# Side-chain replacements in a minibinder against a 4Fe-4S dicluster protein

A site that mixes aliphatic side chains, charged groups and exposed loop backbone poses a chemical problem: a binder must cover nonpolar surface without leaving polar groups buried and unpaired. Here a two-helix, 69-residue minibinder was modelled against such a site on a 4Fe-4S dicluster domain-containing protein from Desulfovibrionales. All structures and binding effects were computed rather than measured, and may be mistaken.

Target: MAMQNFSIIVRPELCVGCRQCMIRCAEAHSGQKELSASIRETPLAKPRVYVVEAPGNKPFPSKCRHCEPAPCQSVCIPGAIRSDIYPGLKVVDPDLCIGCTMCAMACPYYAIRFFQDWKSPEKFKTAIKCDGCYERLELGLIPACAQACKTGAITWGDENLIWETATSNMDLGLYEPGK

Starting binder: NKKIRRIRRIIRILIRDFRYLFLYLIRYYIQSGGGDEEEIIKRVKRRFRRIKRNMIRAMRRIIRILLQQ

Predicted complex (target, then binder):
């Protein structure tokens, strides 16, 4: 039976602000999908996770939480934010996005930004947000941000199972899921 | 021995990827904004100092955790 409640879990108390999640997310969404080559692309692939500063100068990996219901989806007039691509994920279809920025204004986590995409560098800026790395998931890989995180601040898997494991058996940077 | 090799590999990956983070941030801010290139470089240098401290903390925290095992 396939797992139904897979998600990317953020435990900000474990974040040390190293930003490896940001750079590996950008690499995974690049054309070259290789770190040194991807940083030379024009336009540069953008991260879907950003390490920001929370109260108390604490680092916090801020990203889309794939809400249900999703405010961004509710305000998206052209229907570009889809829930039919992968179970539990809200994914932007760049061909339908008109660049109106309504989704960014509606997002309570400020997880949506507007950039030119490397796949269509001549096009106007469209919404870019976390897509759960669904293409990597289809290849049997884990999300790039979870793979990059060495402290366990970002993990992936069954939400119920991860929660119990994280509570009783903390993974503090040695977690290498998908192997 | 396996634990020590894993720790060394993790640290080497962090150091290597740290070099690319600086280059990435410079290109990121140049592409994302207009404005004077010198002001962009100054802004990136300020942000990078904070990131550098965070990377040192990350390495120290990983070492501390592994030494407790």

Each candidate was made from the running best and compared with it. Replacements always refer to the binder.

## The first helix and its neighbor

The first candidate, Arg6Tyr with Asp17Val, was strongly disfavored by the calculation. Arg6 had only grazed target Leu174, whereas Asp17 had formed a salt bridge with target Arg24 and lain against Leu35. No reliable pose emerged, so neither replacement could be singled out.

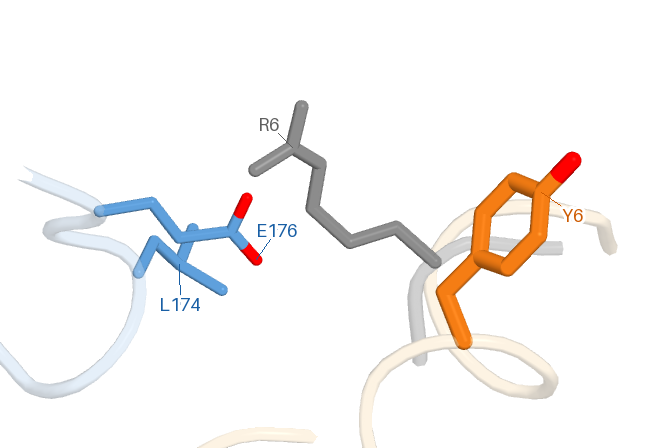
Arg6Tyr, overlaid on the earlier pose near target Leu174 and Glu176, with the old side chain gray, the new one orange and target residues blue. In every panel, a dashed line is a polar contact in that particular model; some don't hold up in repeat predictions, and the text doesn't count them.

Arg61Val with Leu66Met left predicted affinity essentially unchanged. Valine kept the arginine's contact with target Val16, suggesting that nonpolar carbon sufficed there, and neither residue at position 66 engaged the target steadily.

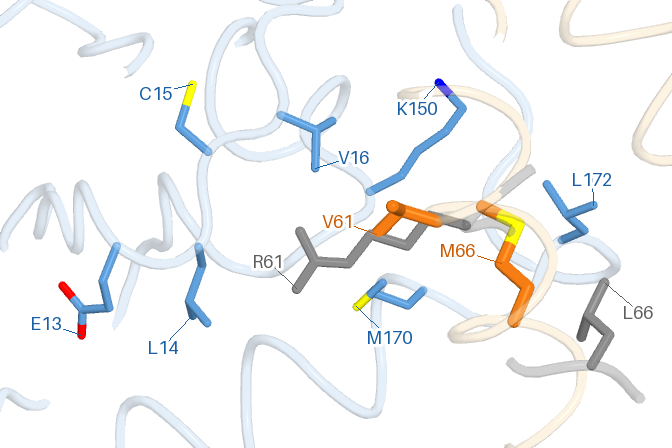
Arg61Val and Leu66Met, with target residues including Val16, Met170 and Leu172.

Combining Asp17Gly and Tyr28Leu gave a candidate far inferior by the score. Besides the aspartate's salt bridge, it gave up a ring that had rested on target Lys46, Tyr50 and Phe115 and hydrogen-bonded to Tyr50. It could not be placed with confidence. Glycine may also have destabilized the helix.

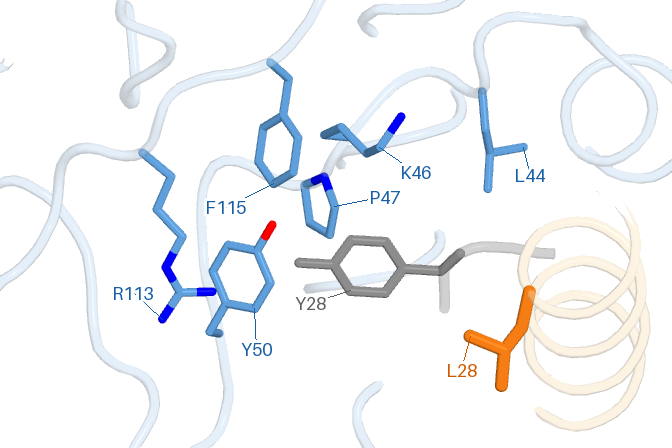
Tyr28Leu, overlaid on the earlier pose near target Lys46, Tyr50 and Phe115.

Ile51Met was neither favored nor disfavored. Both side chains lay against target Arg19, whose aliphatic stem apparently accepted either shape.

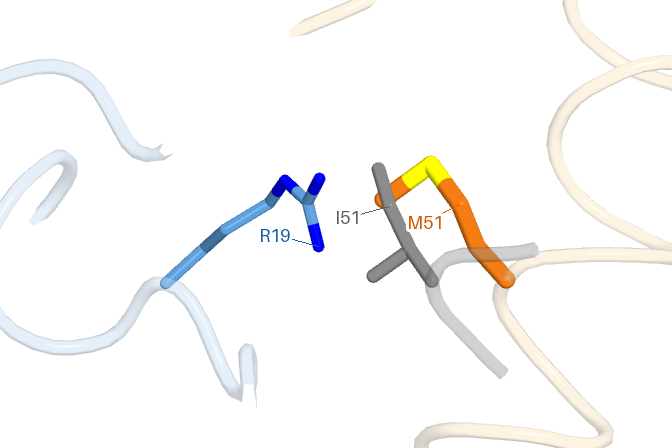
Ile51Met beside target Arg19.

With Tyr24Phe, predicted affinity held level. The tyrosine had nestled among target Ile23, Ala26, Ile39, Leu44 and Pro47 and hydrogen-bonded to the Ala45 backbone. Phenylalanine lost that bond and the Ile23 contact but kept the rest, implying that the hydroxyl was dispensable. The starting design remained the running best.

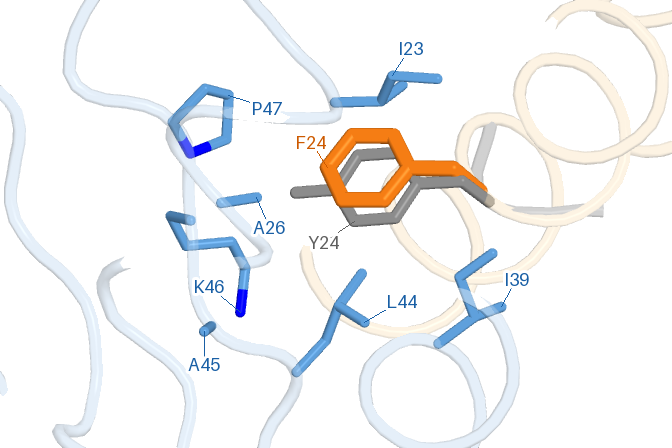
Tyr24Phe among target Ile23, Ala26, Ile39, Leu44, Ala45 and Pro47.

## The target's Val16 loop and the helix flanks

Predicted affinity increased with Ala58Gly, which became the running best. Alanine had pressed against target Val16, while glycine scarcely reached it. Binder Leu14 and Phe18 now met target Cys18, and binder Leu21 reached target Ile23, so removing the methyl group may have let the helices settle differently. The binder's Asp17 salt bridge disappeared, as did a repulsive pairing of binder Arg16 with target Arg24.

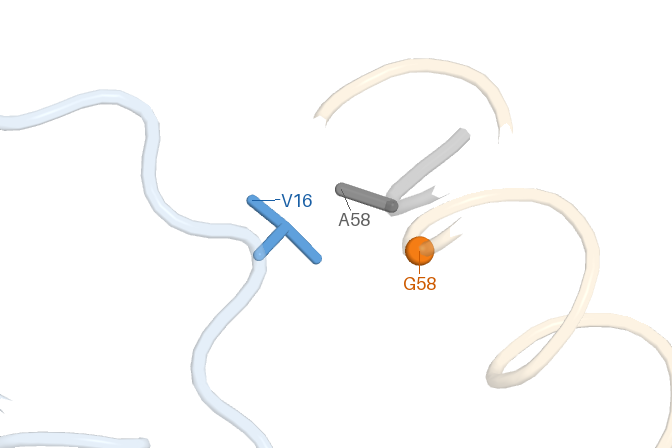
Ala58Gly near target Val16, with the old binder overlaid on the new pose.

Lys52Arg made no appreciable difference to the score. It conserved the charge at a position without persistent target contact.

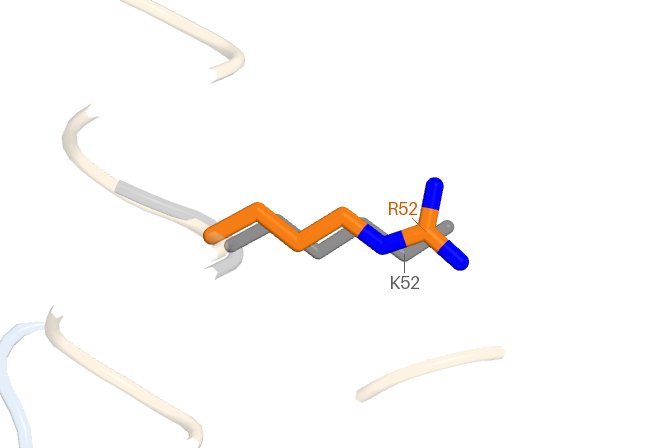
Lys52Arg, with no target residue close enough to be drawn.

The calculation favored Ile11Glu with Ile62Leu, and both were carried forward. Position 11 stayed off the interface. Leu62 kept the isoleucine's contacts with target Leu14 and Thr151 and added Val16, while binder Arg9 and Ile10 reached target Pro177 and Tyr175, respectively. Leucine may have fitted this largely nonpolar patch better, although its effect was not separated from the glutamate's.

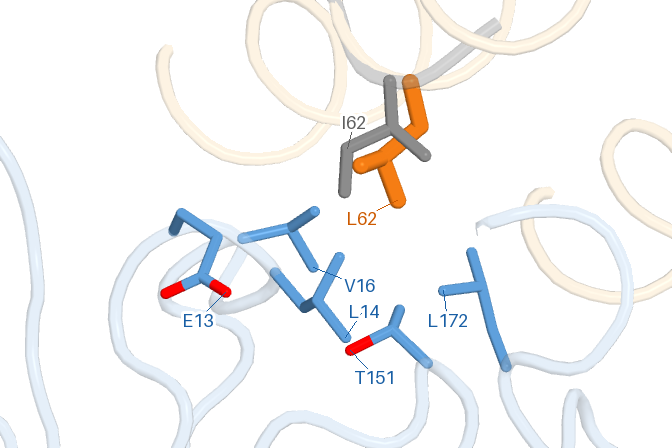
Ile62Leu among target Leu14, Val16 and Thr151.

Ser32Gln with Ile63Arg scored on a par with the running best. The longer glutamine only brushed target Lys46 and Phe115, and position 63 had no lasting contact before or after. Neither was retained.

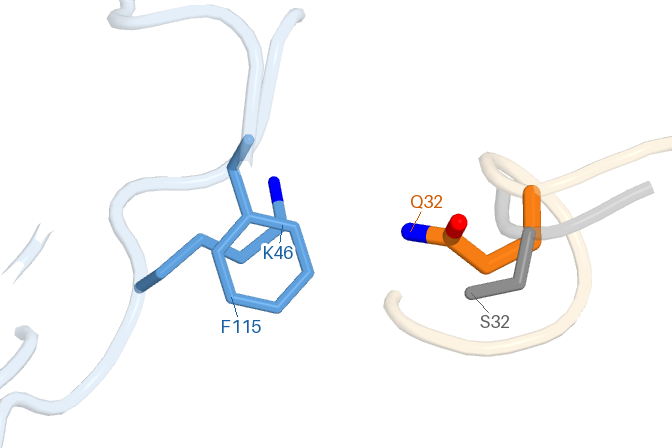
Ser32Gln near target Lys46 and Phe115.

## The middle of the first helix

Tyr24Gly with Arg27Gln sharply decreased predicted affinity. Glycine vacated the ring's nonpolar pocket, barely reaching target Leu44. Arg27 had hydrogen-bonded to target Thr42 and the backbone of Ile39, Arg40 and Glu41, whereas the shorter glutamine merely rested on Leu44. Either loss could have been costly.

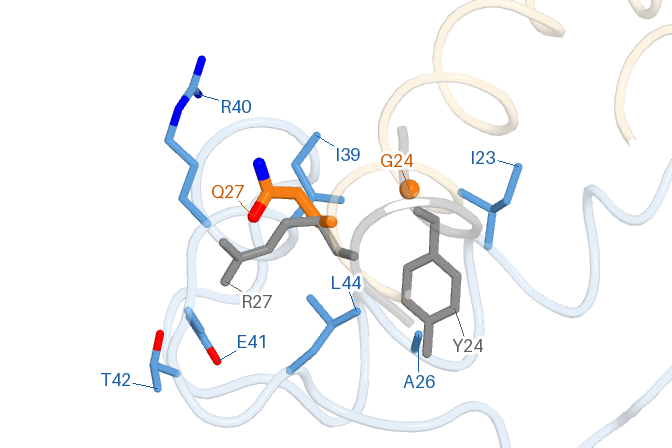
Tyr24Gly and Arg27Gln, with target Ile23, Ala26, Leu44 and the Ile39 to Thr42 segment.

The candidate carrying Arg9Val, Tyr24Glu and Ile65Gln was heavily disfavored. Val9 lost the arginine's contact with target Pro177, position 65 remained unengaged, and Glu24 kept none of the tyrosine's contacts. A carboxylate is poorly suited to a pocket of aliphatic side chains. Together with the phenylalanine and glycine results, this suggested a need for nonpolar bulk at position 24, though accompanying replacements clouded the inference.

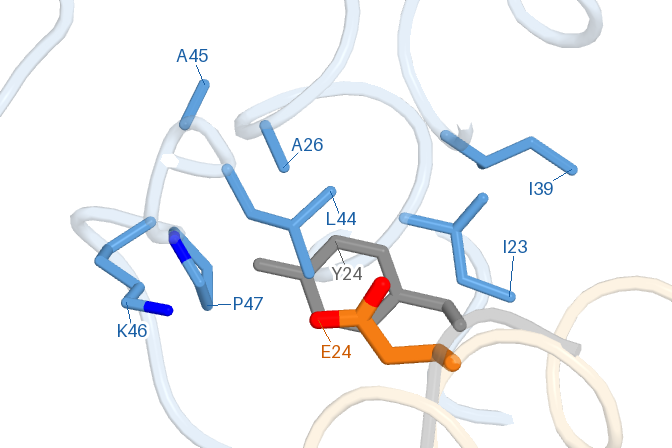
Tyr24Glu among target Ile23, Ala26, Leu44 and Pro47.

Leu21Ala with Met59Lys was markedly inferior by the score. Leu21 had spanned target Arg19 and Ile23, but alanine reached only Ile23. Met59 had covered target Val16, which lysine hardly touched. Both replacements thinned the nonpolar packing, one by shortening a side chain and one by adding charge, and their shares of the penalty were unresolved.

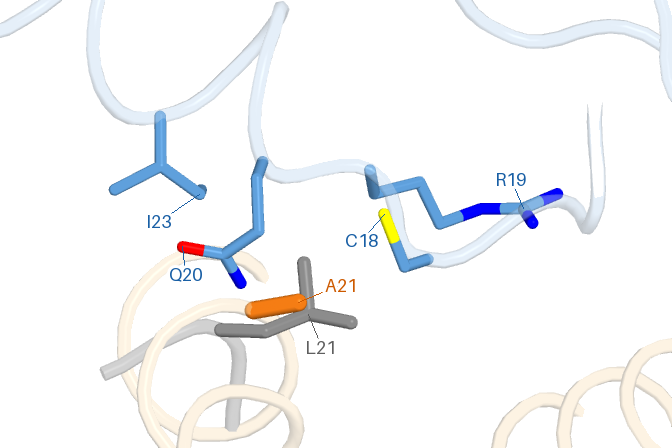
Leu21Ala beside target Arg19 and Ile23.

## The periphery and the target's C-terminal segment

Ser32Gln, Phe48Ile and Lys52Arg together were superior by the score and formed the new running best. None of these positions touched the target steadily before or after. Binder Arg27 gained packing on target Ile39 but lost its bond to Thr42, and the contacts did not explain the gain. Ser32Gln and Lys52Arg had appeared in neutral candidates, which hinted at Phe48Ile, but it was never tested alone.

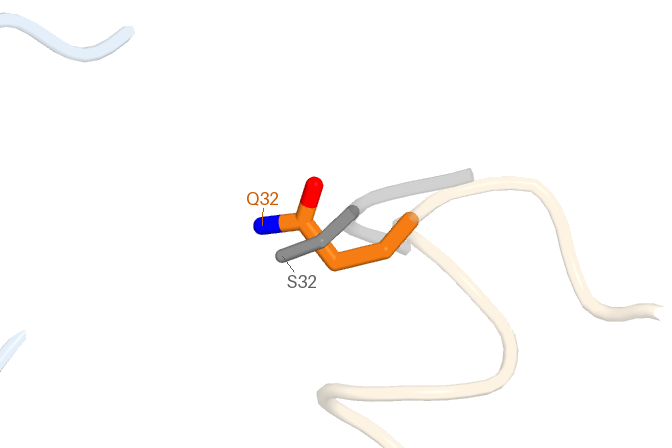
Ser32Gln, with no target residue close enough to be drawn.

Predicted affinity decreased for Arg6Lys, Ile13Phe and Arg61Glu. Lys6 exchanged the arginine's salt bridge with target Glu176 for packing on Leu174, and Phe13 leaned on target Lys150, which isoleucine had only skimmed. Glu61 lost the arginine's hydrogen bonds to the backbone of target Glu13 and Cys15. Since valine had been tolerated at position 61 in an earlier background, any penalty there may have reflected negative charge near target Glu13 more than the missing arginine.

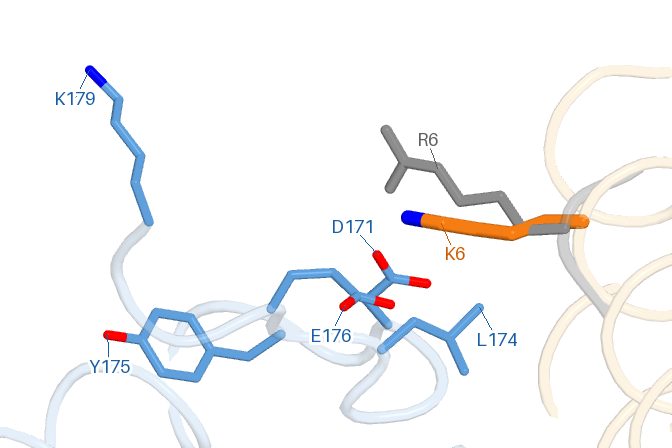
Arg6Lys near target Leu174, Tyr175 and Glu176.

The calculation was indifferent to Ile26Val with Leu66Ile. Position 26 stayed clear of the target, and Ile66 loosened the leucine's contact with target Leu172, which apparently contributed little.

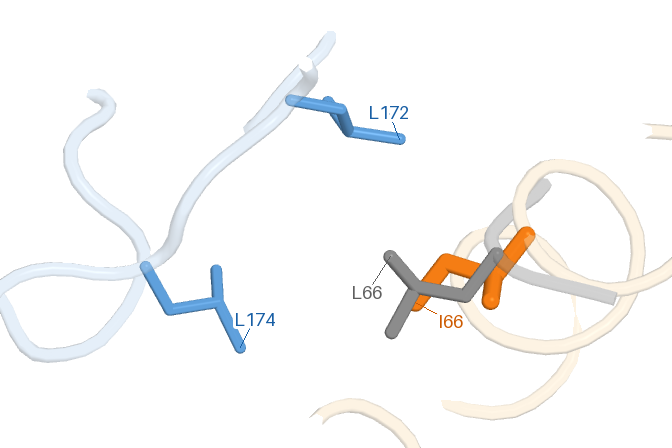
Leu66Ile near target Leu172 and Leu174.

Lys2Glu, Ile7Leu and Ile15Leu likewise left predicted affinity about where it had been. Positions 2 and 15 made no stable contact in either form, and Leu7 gave up the isoleucine's packing on target Leu174 without evident cost.

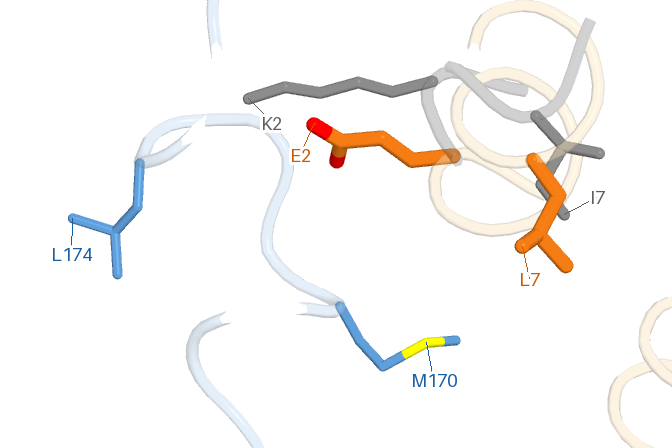
Ile7Leu and Lys2Glu, with target Met170 and Leu174.

## The interface as a whole

The best design overall carried Ile11Glu, Ser32Gln, Phe48Ile, Lys52Arg, Ala58Gly and Ile62Leu. It was far superior to the start by the score, with a confidently modelled interface.

Final binder: NKKIRRIRRIERILIRDFRYLFLYLIRYYIQQGGGDEEEIIKRVKRRIRRIRRNMIRGMRRLIRILLQQ

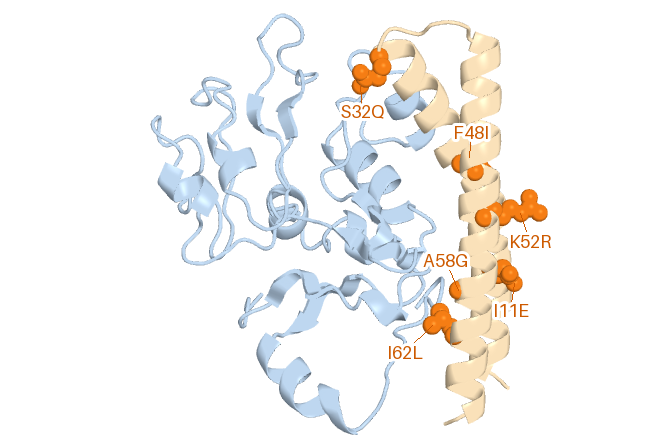
The final complex, with the target pale blue, the binder pale orange and side chains that differ from the start as orange spheres.

The predictions favored an aromatic ring, tyrosine or phenylalanine, at binder position 24, facing target Ile23, Ala26 and Leu44. Nearby, they favored keeping Leu21 across target Arg19 and Ile23, Arg27 along target Ile39 and Arg40, and Tyr28 against target Leu44 and Lys46. Around target Val16, the preferred arrangement was glycine at binder position 58 with nonpolar methionine and leucine at 59 and 62. Of the favored replacements, only the glycine was tested alone. Conservative changes were tolerated at binder positions 7, 26, 51 and 66.

The calculations argued against glycine or glutamate at binder position 24, shorter side chains at 21, 27 or 28, lysine at 59 and glutamate at 61. They also suggested keeping Arg6 opposite target Glu176 and avoiding valine or glycine at binder position 17, even though the Asp17 salt bridge appeared dispensable. Each of these cautions rested on combined replacements.